# Mutating a minibinder against a Bacillota head-tail adaptor protein

Target, the head-tail adaptor protein: MFVANIVPGQGFQEIQIKTKSTAKSDAGRVVNEGYKLTTKTFWGIVAEASQREKEEWKQNQHPITHTVVQYGAGVKAKATDYLVLPDGRRFYVQGVDNAGSLNVSMLYYVEERFDIK

Starting binder, 72 residues: DVEEFVEYYRKNYSREEAIKYLKKQIRIYKHILADYEEALERGELNDKDKEQFRQLRYDRALLKEILKRIQQ

In silico complex, binder last:
Amino acid sequence: MFVANIVPGQGFQEIQIKTKSTAKSDAGRVVNEGYKLTTKTFWGIVAEASQREKEEWKQNQHPITHTVVQYGAGVKAKATDYLVLPDGRRFYVQGVDNAGSLNVSMLYYVEERFDIK
Amino acid sequence: DVEEFVEYYRKNYSREEAIKYLKKQIRIYKHILADYEEALERGELNDKDKEQFRQLRYDRALLKEILKRIQQ
Repeated sequence: MFVANIVPGQGFQEIQIKTKSTAKSDAGRVVNEGYKLTTKTFWGIVAEASQREKEEWKQNQHPITHTVVQYGAGVKAKATDYLVLPDGRRFYVQGVDNAGSLNVSMLYYVEERFDIK
Repeated sequence: DVEEFVEYYRKNYSREEAIKYLKKQIRIYKHILADYEEALERGELNDKDKEQFRQLRYDRALLKEILKRIQQ
């Protein structure tokens, strides 16, 4: 029984991916142009991370606040991306775990960030 | 429990908000389940994925029942 899927605001949401944009300078060095919104979205469920998960990730110096589960086929985020909810909340991806086969689910370990967009 | 969820929706949300949300969730589940069905047909689901597929189907049916009761 997935109680979270039934409560409004805790069910599937359309999540946007923001990723680092890079370019090469005239000297051939990679230049970080900041984060840019992509056309990539997926349907995901956001949940607060358990106390155990928070402690485990904190011990590895990659603090998290939430998990995001992606079901079904779709574009995938990676560590260092931001996930952006429809309400504007932003989550930095600390890590990714394949919760099943690569094509049907992903688990994102994320930290909510409150810095400027 | 379906009745608890229906009461939760009726207490906390307008009828129109609940219907809009539930219909959207049911439609999203349709797309996700289609992905799982395609993967099943290709033999690409392991046992964990198949259990997740069954759970997703159950959840969609539950959402449909809640919607039915809210619509009367």

The target site includes a mostly loop-like N-terminal stretch from F2 to F12, the strand residues W43 and Y71, and the loops around G72 and A99 to V104. The binder has three helices, and at the start it has no reliably predicted position on the target.

All structures and binding effects here are model predictions, and experiments could show something different. Each variant is built on and compared with the current lead, the best design so far.

## 1. Q52M

Binder Q52, in helix 3, has no assignable partner while the starting pose is uncertain. With methionine, predicted affinity is essentially unchanged. The variant also lacks a dependable pose, and the starting design remains the current lead.

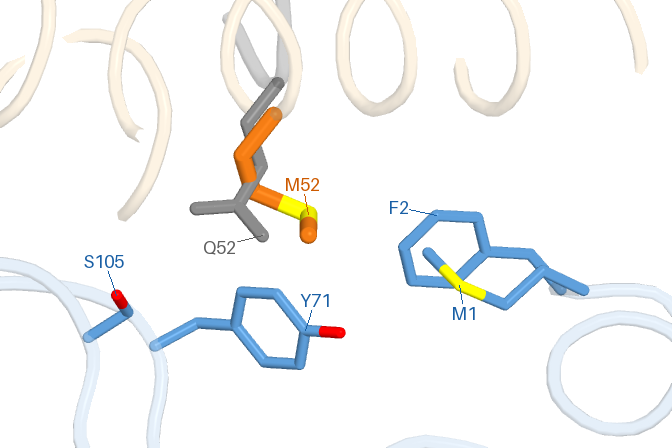
Q52M near target M1, F2, Y71 and S105, with the old side chain gray, the new one orange and target residues blue. Each close-up shows one of several predicted models, with close polar atoms joined by dashes; the text follows the consensus of the predictions, so the two can differ.

## 2. I32F

An aromatic ring replaces the branched side chain of binder I32 in helix 2, whose contacts are undefined. Predicted affinity falls, and the mutation is dropped. Neither complex is placed well enough to show why.

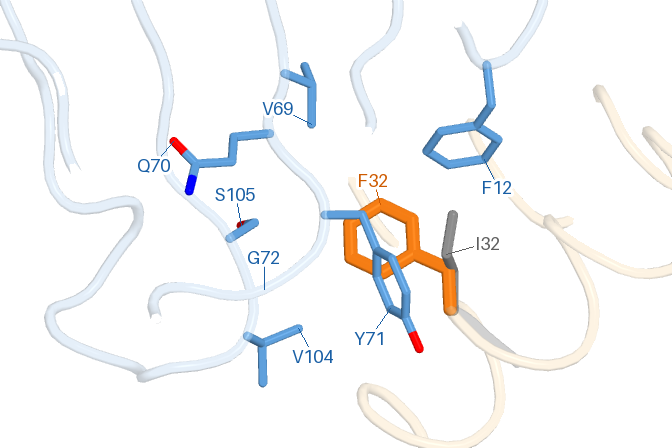
I32F, with the old binder laid onto the new pose, near target F12, Y71, G72 and V104.

## 3. F5Q

Binder F5 in helix 1, also without known contacts, becomes a polar glutamine. Predicted affinity holds level. Q5 only grazes target A4 and N5, apparently too lightly to matter, and the current lead keeps F5.

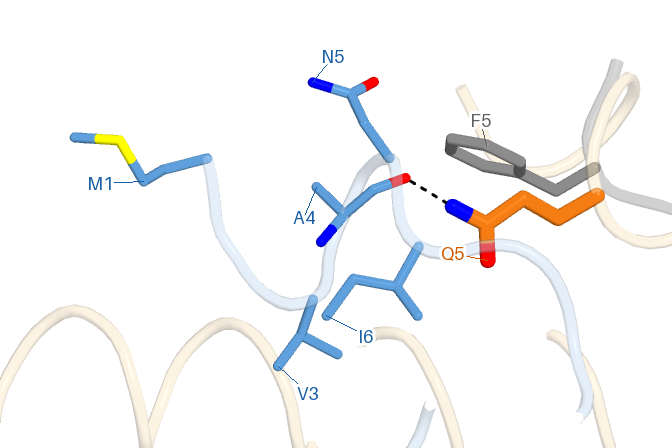
F5Q beside target M1, V3, A4, N5 and I6.

## 4. Y36I

This mutation removes the ring and hydroxyl of binder Y36, a helix 2 residue with no established partner. There is no real change in predicted affinity. The pose stays unresolved, and isoleucine is not adopted.

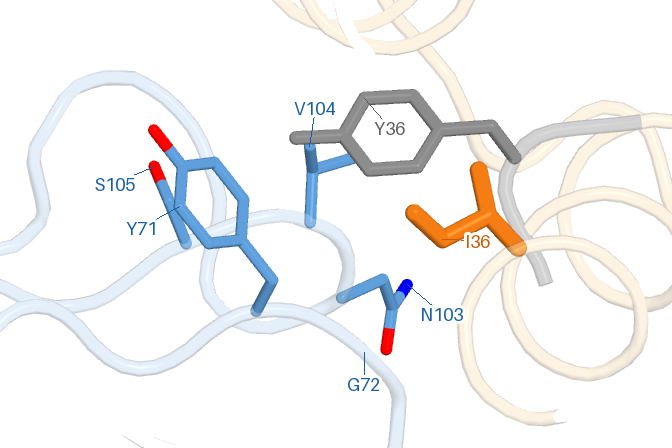
Y36I with target Y71, G72, N103, V104 and S105.

## 5. D49E

Binder D49 in helix 3, its contacts likewise unknown, grows by one methylene while keeping its charge. Predicted affinity stays about the same. E49 hydrogen-bonds to the backbone of target S101 and lies against S101 and V104, but these contacts bring no net benefit, so D49 stays.

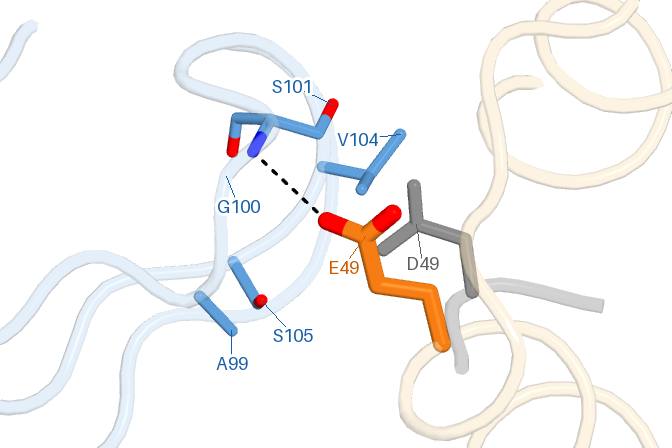
D49E alongside target A99, G100, S101, V104 and S105.

## 6. L63S

A small polar serine replaces binder L63 in helix 3, which has no defined contacts. The result is a fall in predicted affinity. No trustworthy pose emerges to explain it, though losing leucine could weaken hydrophobic packing within the binder or against the target. L63 is retained.

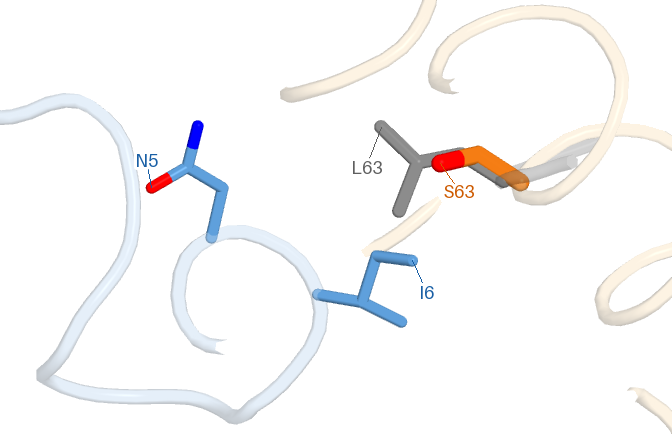
L63S next to target N5 and I6.

## 7. I32M

Binder I32, still without an assigned partner, becomes a flexible methionine. Predicted affinity falls, so isoleucine stays. The pose is again uncertain, but the losses with both phenylalanine and methionine suggest that this position prefers a compact, branched shape.

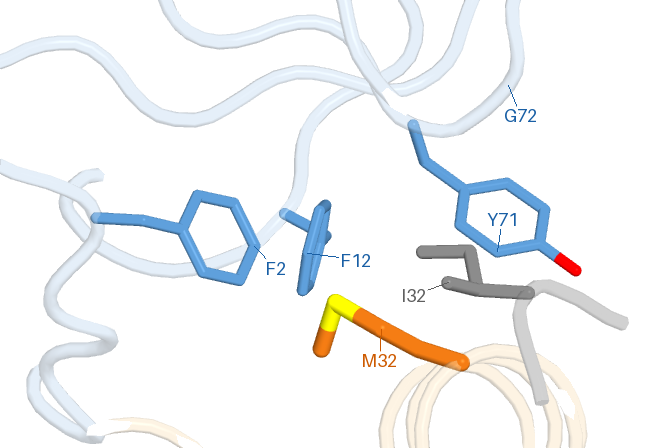
I32M among target F2, F12, Y71 and G72.

## 8. H31E, Y36F and I66L

Three binder residues without defined contacts change together: H31 and Y36 in helix 2, and I66 in helix 3. Predicted affinity rises, and the variant becomes the current lead with all three mutations.

The binder now has a defined pose. E31 hydrogen-bonds to target W43, F36 rests against target Y71 and V104, and L66 just brushes target I6. A carboxylate is a good acceptor for the tryptophan NH, and phenylalanine can cover a nonpolar patch without burying a hydroxyl. Either could contribute, but no variant separates the three mutations, so none can be credited alone.

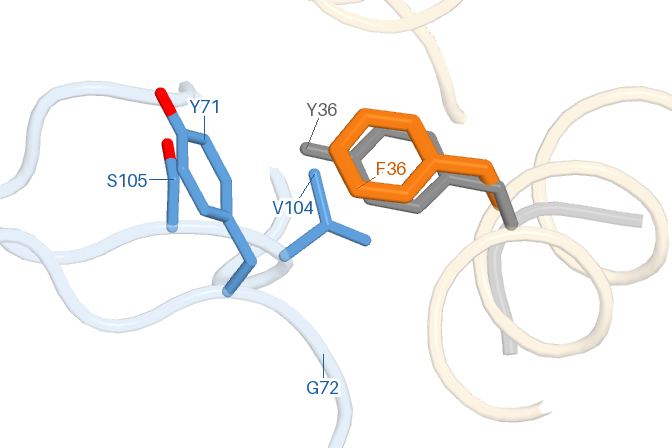
Y36F with target Y71, G72, V104 and S105.

## 9. D59E

Binder D59 in helix 3 lies against target F2, and the mutation lengthens it without changing its charge. Predicted affinity rises sharply, and E59 joins the current lead.

E59 contacts target V3, N5 and I6 and forms a hydrogen bond to N5. Elsewhere, binder Y8 now meets target F2 and binder D49 gains a hydrogen bond to target S101, while binder K48 loses its packing against target A99. The extra methylene probably lets the carboxylate reach the asparagine amide while offering more nonpolar surface to the neighboring valine and isoleucine.

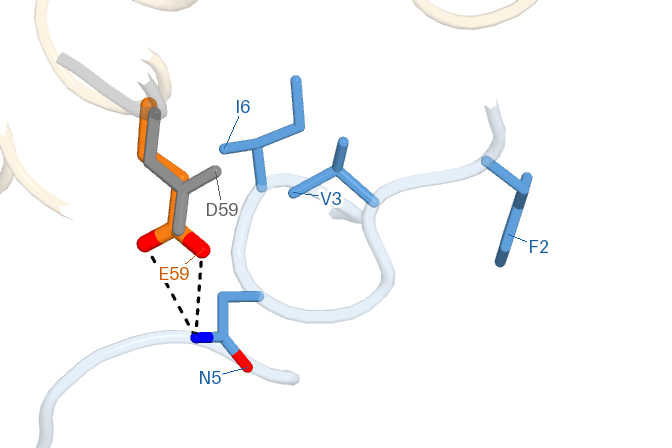
D59E beside target F2, V3, N5 and I6.

## 10. D49E

This mutation returns in a new background, where binder D49 contacts target G100 and V104 and hydrogen-bonds to S101, including its backbone. This time predicted affinity falls, and D49 is kept.

E49 retains only the contact with target V104. Binder Q52 gains a hydrogen bond to target S105, but binder F5, Y8 and L45 lose their packing with target V3, F2 and V104, respectively. The longer side chain seems to fit this loop poorly in the present pose. Its neutrality in variant 5 may reflect a starting design with no settled interface to disturb.

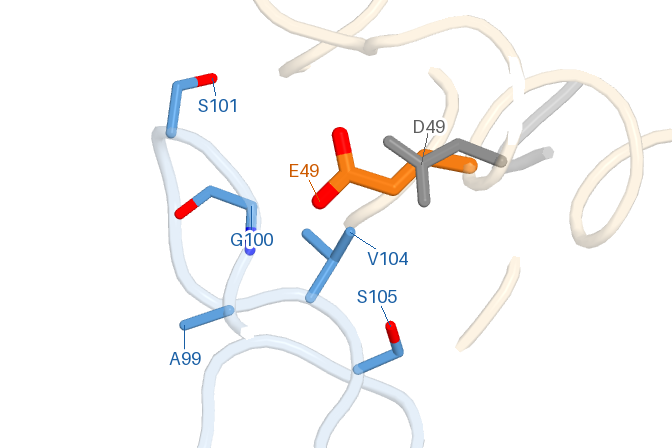
D49E near target A99, G100, S101, V104 and S105.

## 11. K24R

Binder K24 in helix 2 leans on target W43. Arginine keeps the positive charge but ends in a broad, flat group. Predicted affinity falls steeply, and the current lead keeps lysine.

R24 makes only glancing contact with target E14 and W43. Binder I32 gains contact with W43, while binder F5 loses packing with target F2, as does binder Y8, and binder E59 loses packing with target N5. These distant changes suggest that the bulkier group shifts the binder and loosens its hold on the target's N-terminus.

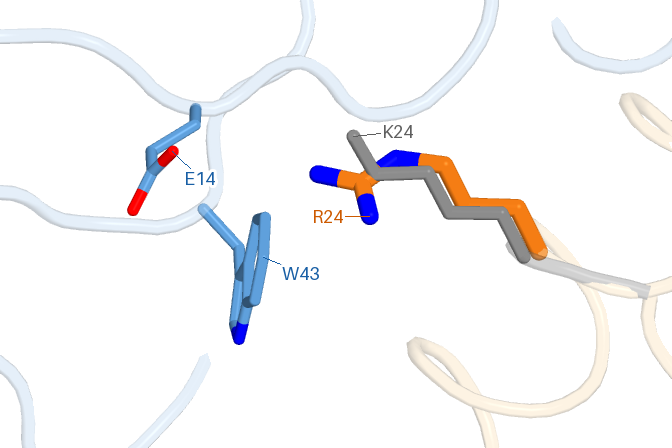
K24R with target E14 and W43.

## 12. K48E

The charge is reversed at binder K48 in helix 3, which only skims target A99. Predicted affinity hardly moves. E48 skims the same residue, so charge appears to matter little at this marginal contact. The mutation is not carried forward.

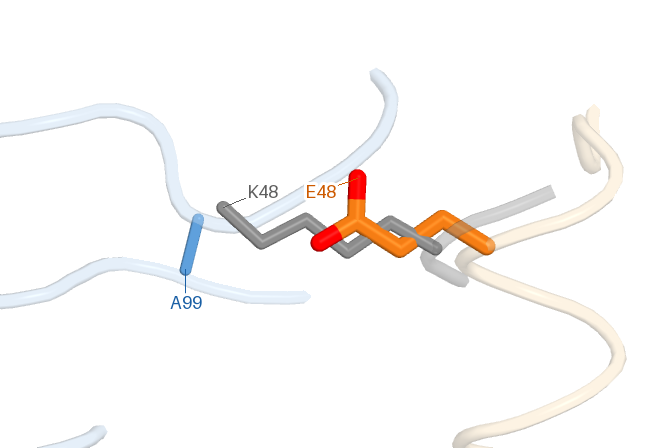
K48E next to target A99.

## 13. N12A

Binder N12, at the end of helix 1, makes no persistent contact with the target and is shortened to alanine. Predicted affinity rises, making this variant the current lead.

A12 sits against target P8. A methyl group plausibly suits the nonpolar proline ring better than an amide that prefers water. Alanine also favors helices, which may steady this part of the binder.

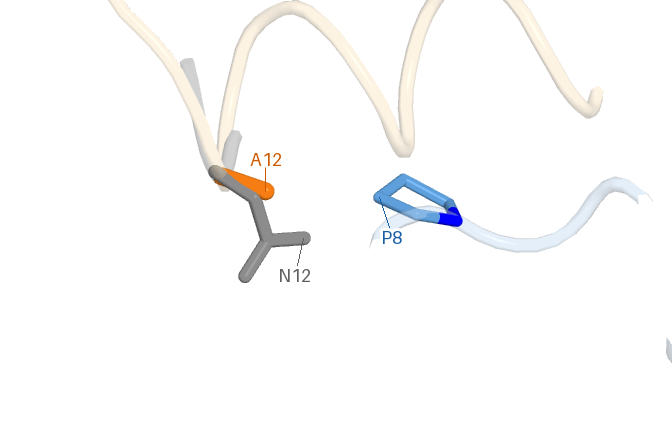
N12A beside target P8.

## 14. N46S

Binder N46, in the loop between helices 2 and 3, lightly touches target G100 and S101. Serine leaves predicted affinity about where it was, and N46 stays.

S46 has no lasting target contact. Binder E44 gains packing with target L102 but loses its backbone hydrogen bond to target S101, and binder D49 loses its bond to the S101 backbone. The changes may offset one another, or these bonds may contribute little.

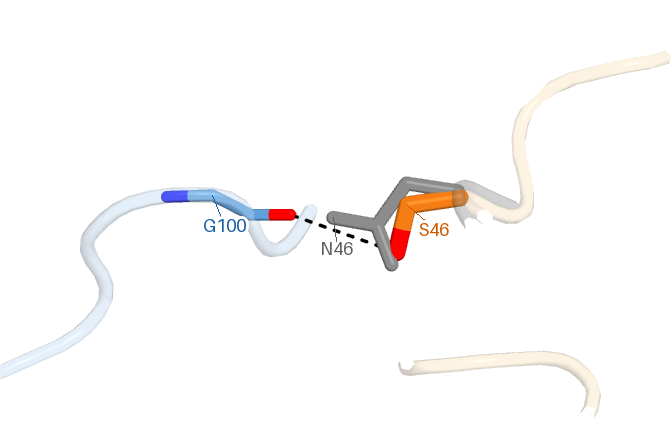
N46S near target G100.

## 15. Q52H

Binder Q52 both lies against target Y71 and hydrogen-bonds to it. With histidine in its place, predicted affinity rises, and H52 enters the current lead.

H52 keeps the packing on Y71 without the hydrogen bond. Binder E44 gains contact with target L102, binder L56 meets target F12, and binder N46 bonds to the backbone of target A99, while binder L45 leaves target V104. A flat ring may fit the tyrosine better than a flexible chain, although the gain could also come from the surrounding adjustments. Methionine, which has no ring, made no difference here, but that was before the binder had a defined pose.

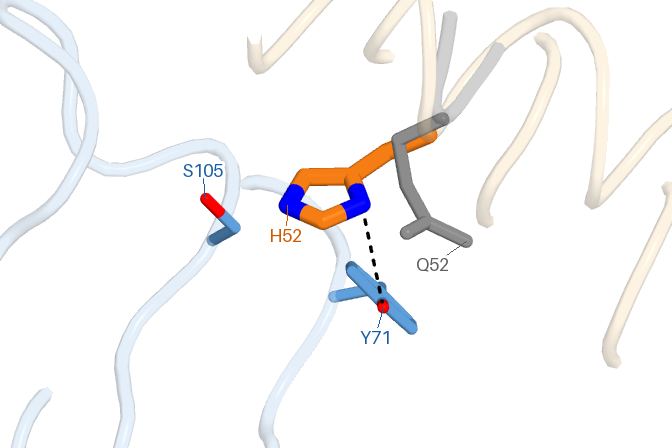
Q52H with target Y71 and S105.

## 16. Y29V

Binder Y29 in helix 2 rests on target F12 and is replaced by the much smaller valine. A large fall in predicted affinity follows, so tyrosine is retained.

V29 still contacts F12, and the losses appear in helix 1: binder F5 parts from target V3 and V7, and binder Y8 from target F2. The large ring may support the arrangement that presents helix 1 to the target, and valine's weaker preference for helices could add to the cost.

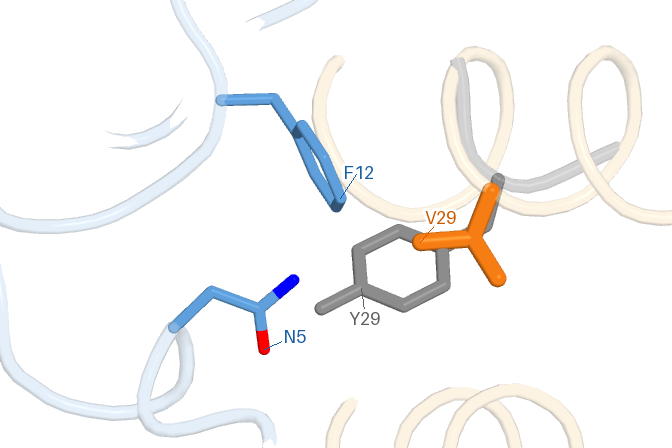
Y29V alongside target N5 and F12.

## 17. E44L

Binder loop residue E44, which contacts target L102, becomes a hydrophobic leucine. Predicted affinity shows no clear shift, and the current lead stands.

L44 does not take over the packing on L102 and only brushes target S101 and N103. Binder D49 gains contact with S101, while binder N46 loses its bond to the backbone of target A99. The added hydrophobic surface probably goes unused.

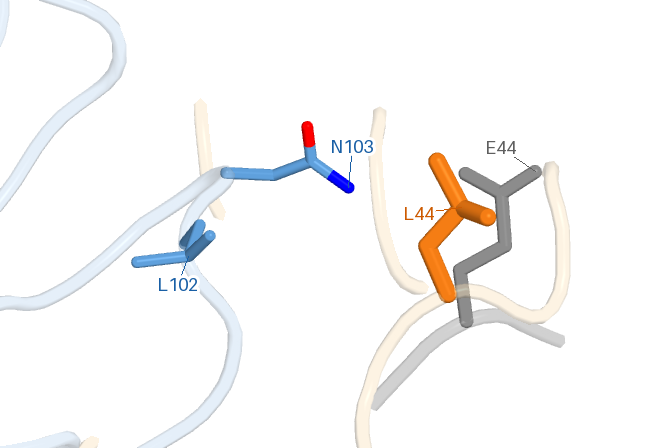
E44L near target L102 and N103.

## 18. D49Q

In the current lead, binder D49 sits against target V104. Glutamine makes the side chain longer and removes its charge. Predicted affinity falls, and the mutation is discarded.

Q49 still touches V104, while binder Y21 loses contact with target P8, so the local contacts do not explain the result. Since glutamate also fails to improve on aspartate, a preference for the shorter side chain is a reasonable inference.

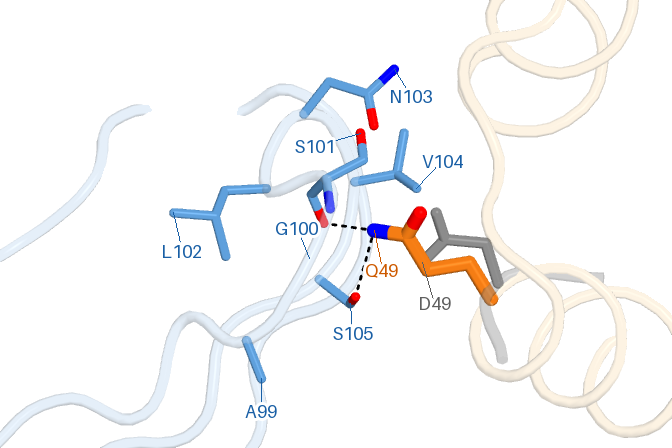
D49Q beside target residues A99 through S105.

## The final design

The best design overall is variant 15: DVEEFVEYYRKAYSREEAIKYLKKQIRIYKEILADFEEALERGELNDKDKEHFRQLRYERALLKELLKRIQQ

It carries N12A, H31E, Y36F, Q52H, D59E and I66L. Its predicted affinity is far above that of the starting design, and its interface is modelled with confidence.

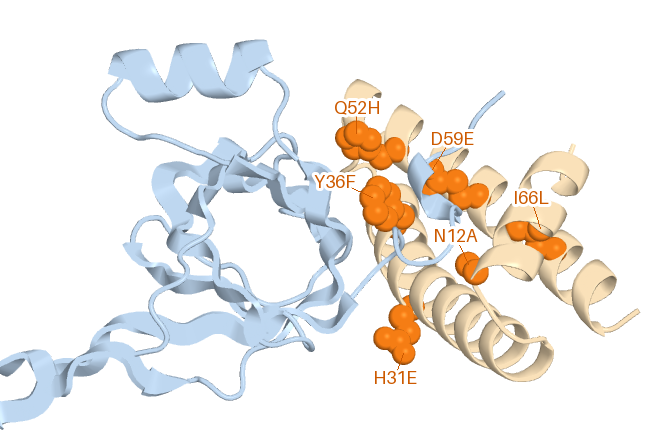
The whole final complex, with the target pale blue, the binder pale orange and the side chains that differ from the start as orange spheres.

## What this target wants from a binder

The predictions favor broad nonpolar coverage of the target's N-terminal stretch. Binder F5, Y8 and Y9 together cover target F2, V3, I6, V7 and P8, with binder L62 and L63 also meeting I6. Binder Y9, Y13, Y21 and Q25 hydrogen-bond to the backbone along this stretch. The clearest single gain comes from glutamate at binder position 59, long enough to reach target N5, and a small alanine at position 12 suits target P8.

Around the target's aromatic F12, W43 and Y71, the models favor rings and branched hydrophobic side chains, supplied by binder I28, Y29, I32, F36, H52 and L56. Binder E31 adds a hydrogen bond to W43, though E31 and F36 are supported only as part of a joint change. At the target loop from A99 to V104, a short aspartate is preferred at binder position 49, while the substitutions tried at 44, 46 and 48 make little difference.

The predictions argue most strongly against arginine at binder position 24 and valine at 29, both of which cost contacts with the target's N-terminus. They also disfavor phenylalanine or methionine at 32 and serine at 63, tested only in the starting design, and longer side chains at 49 once the pose is established.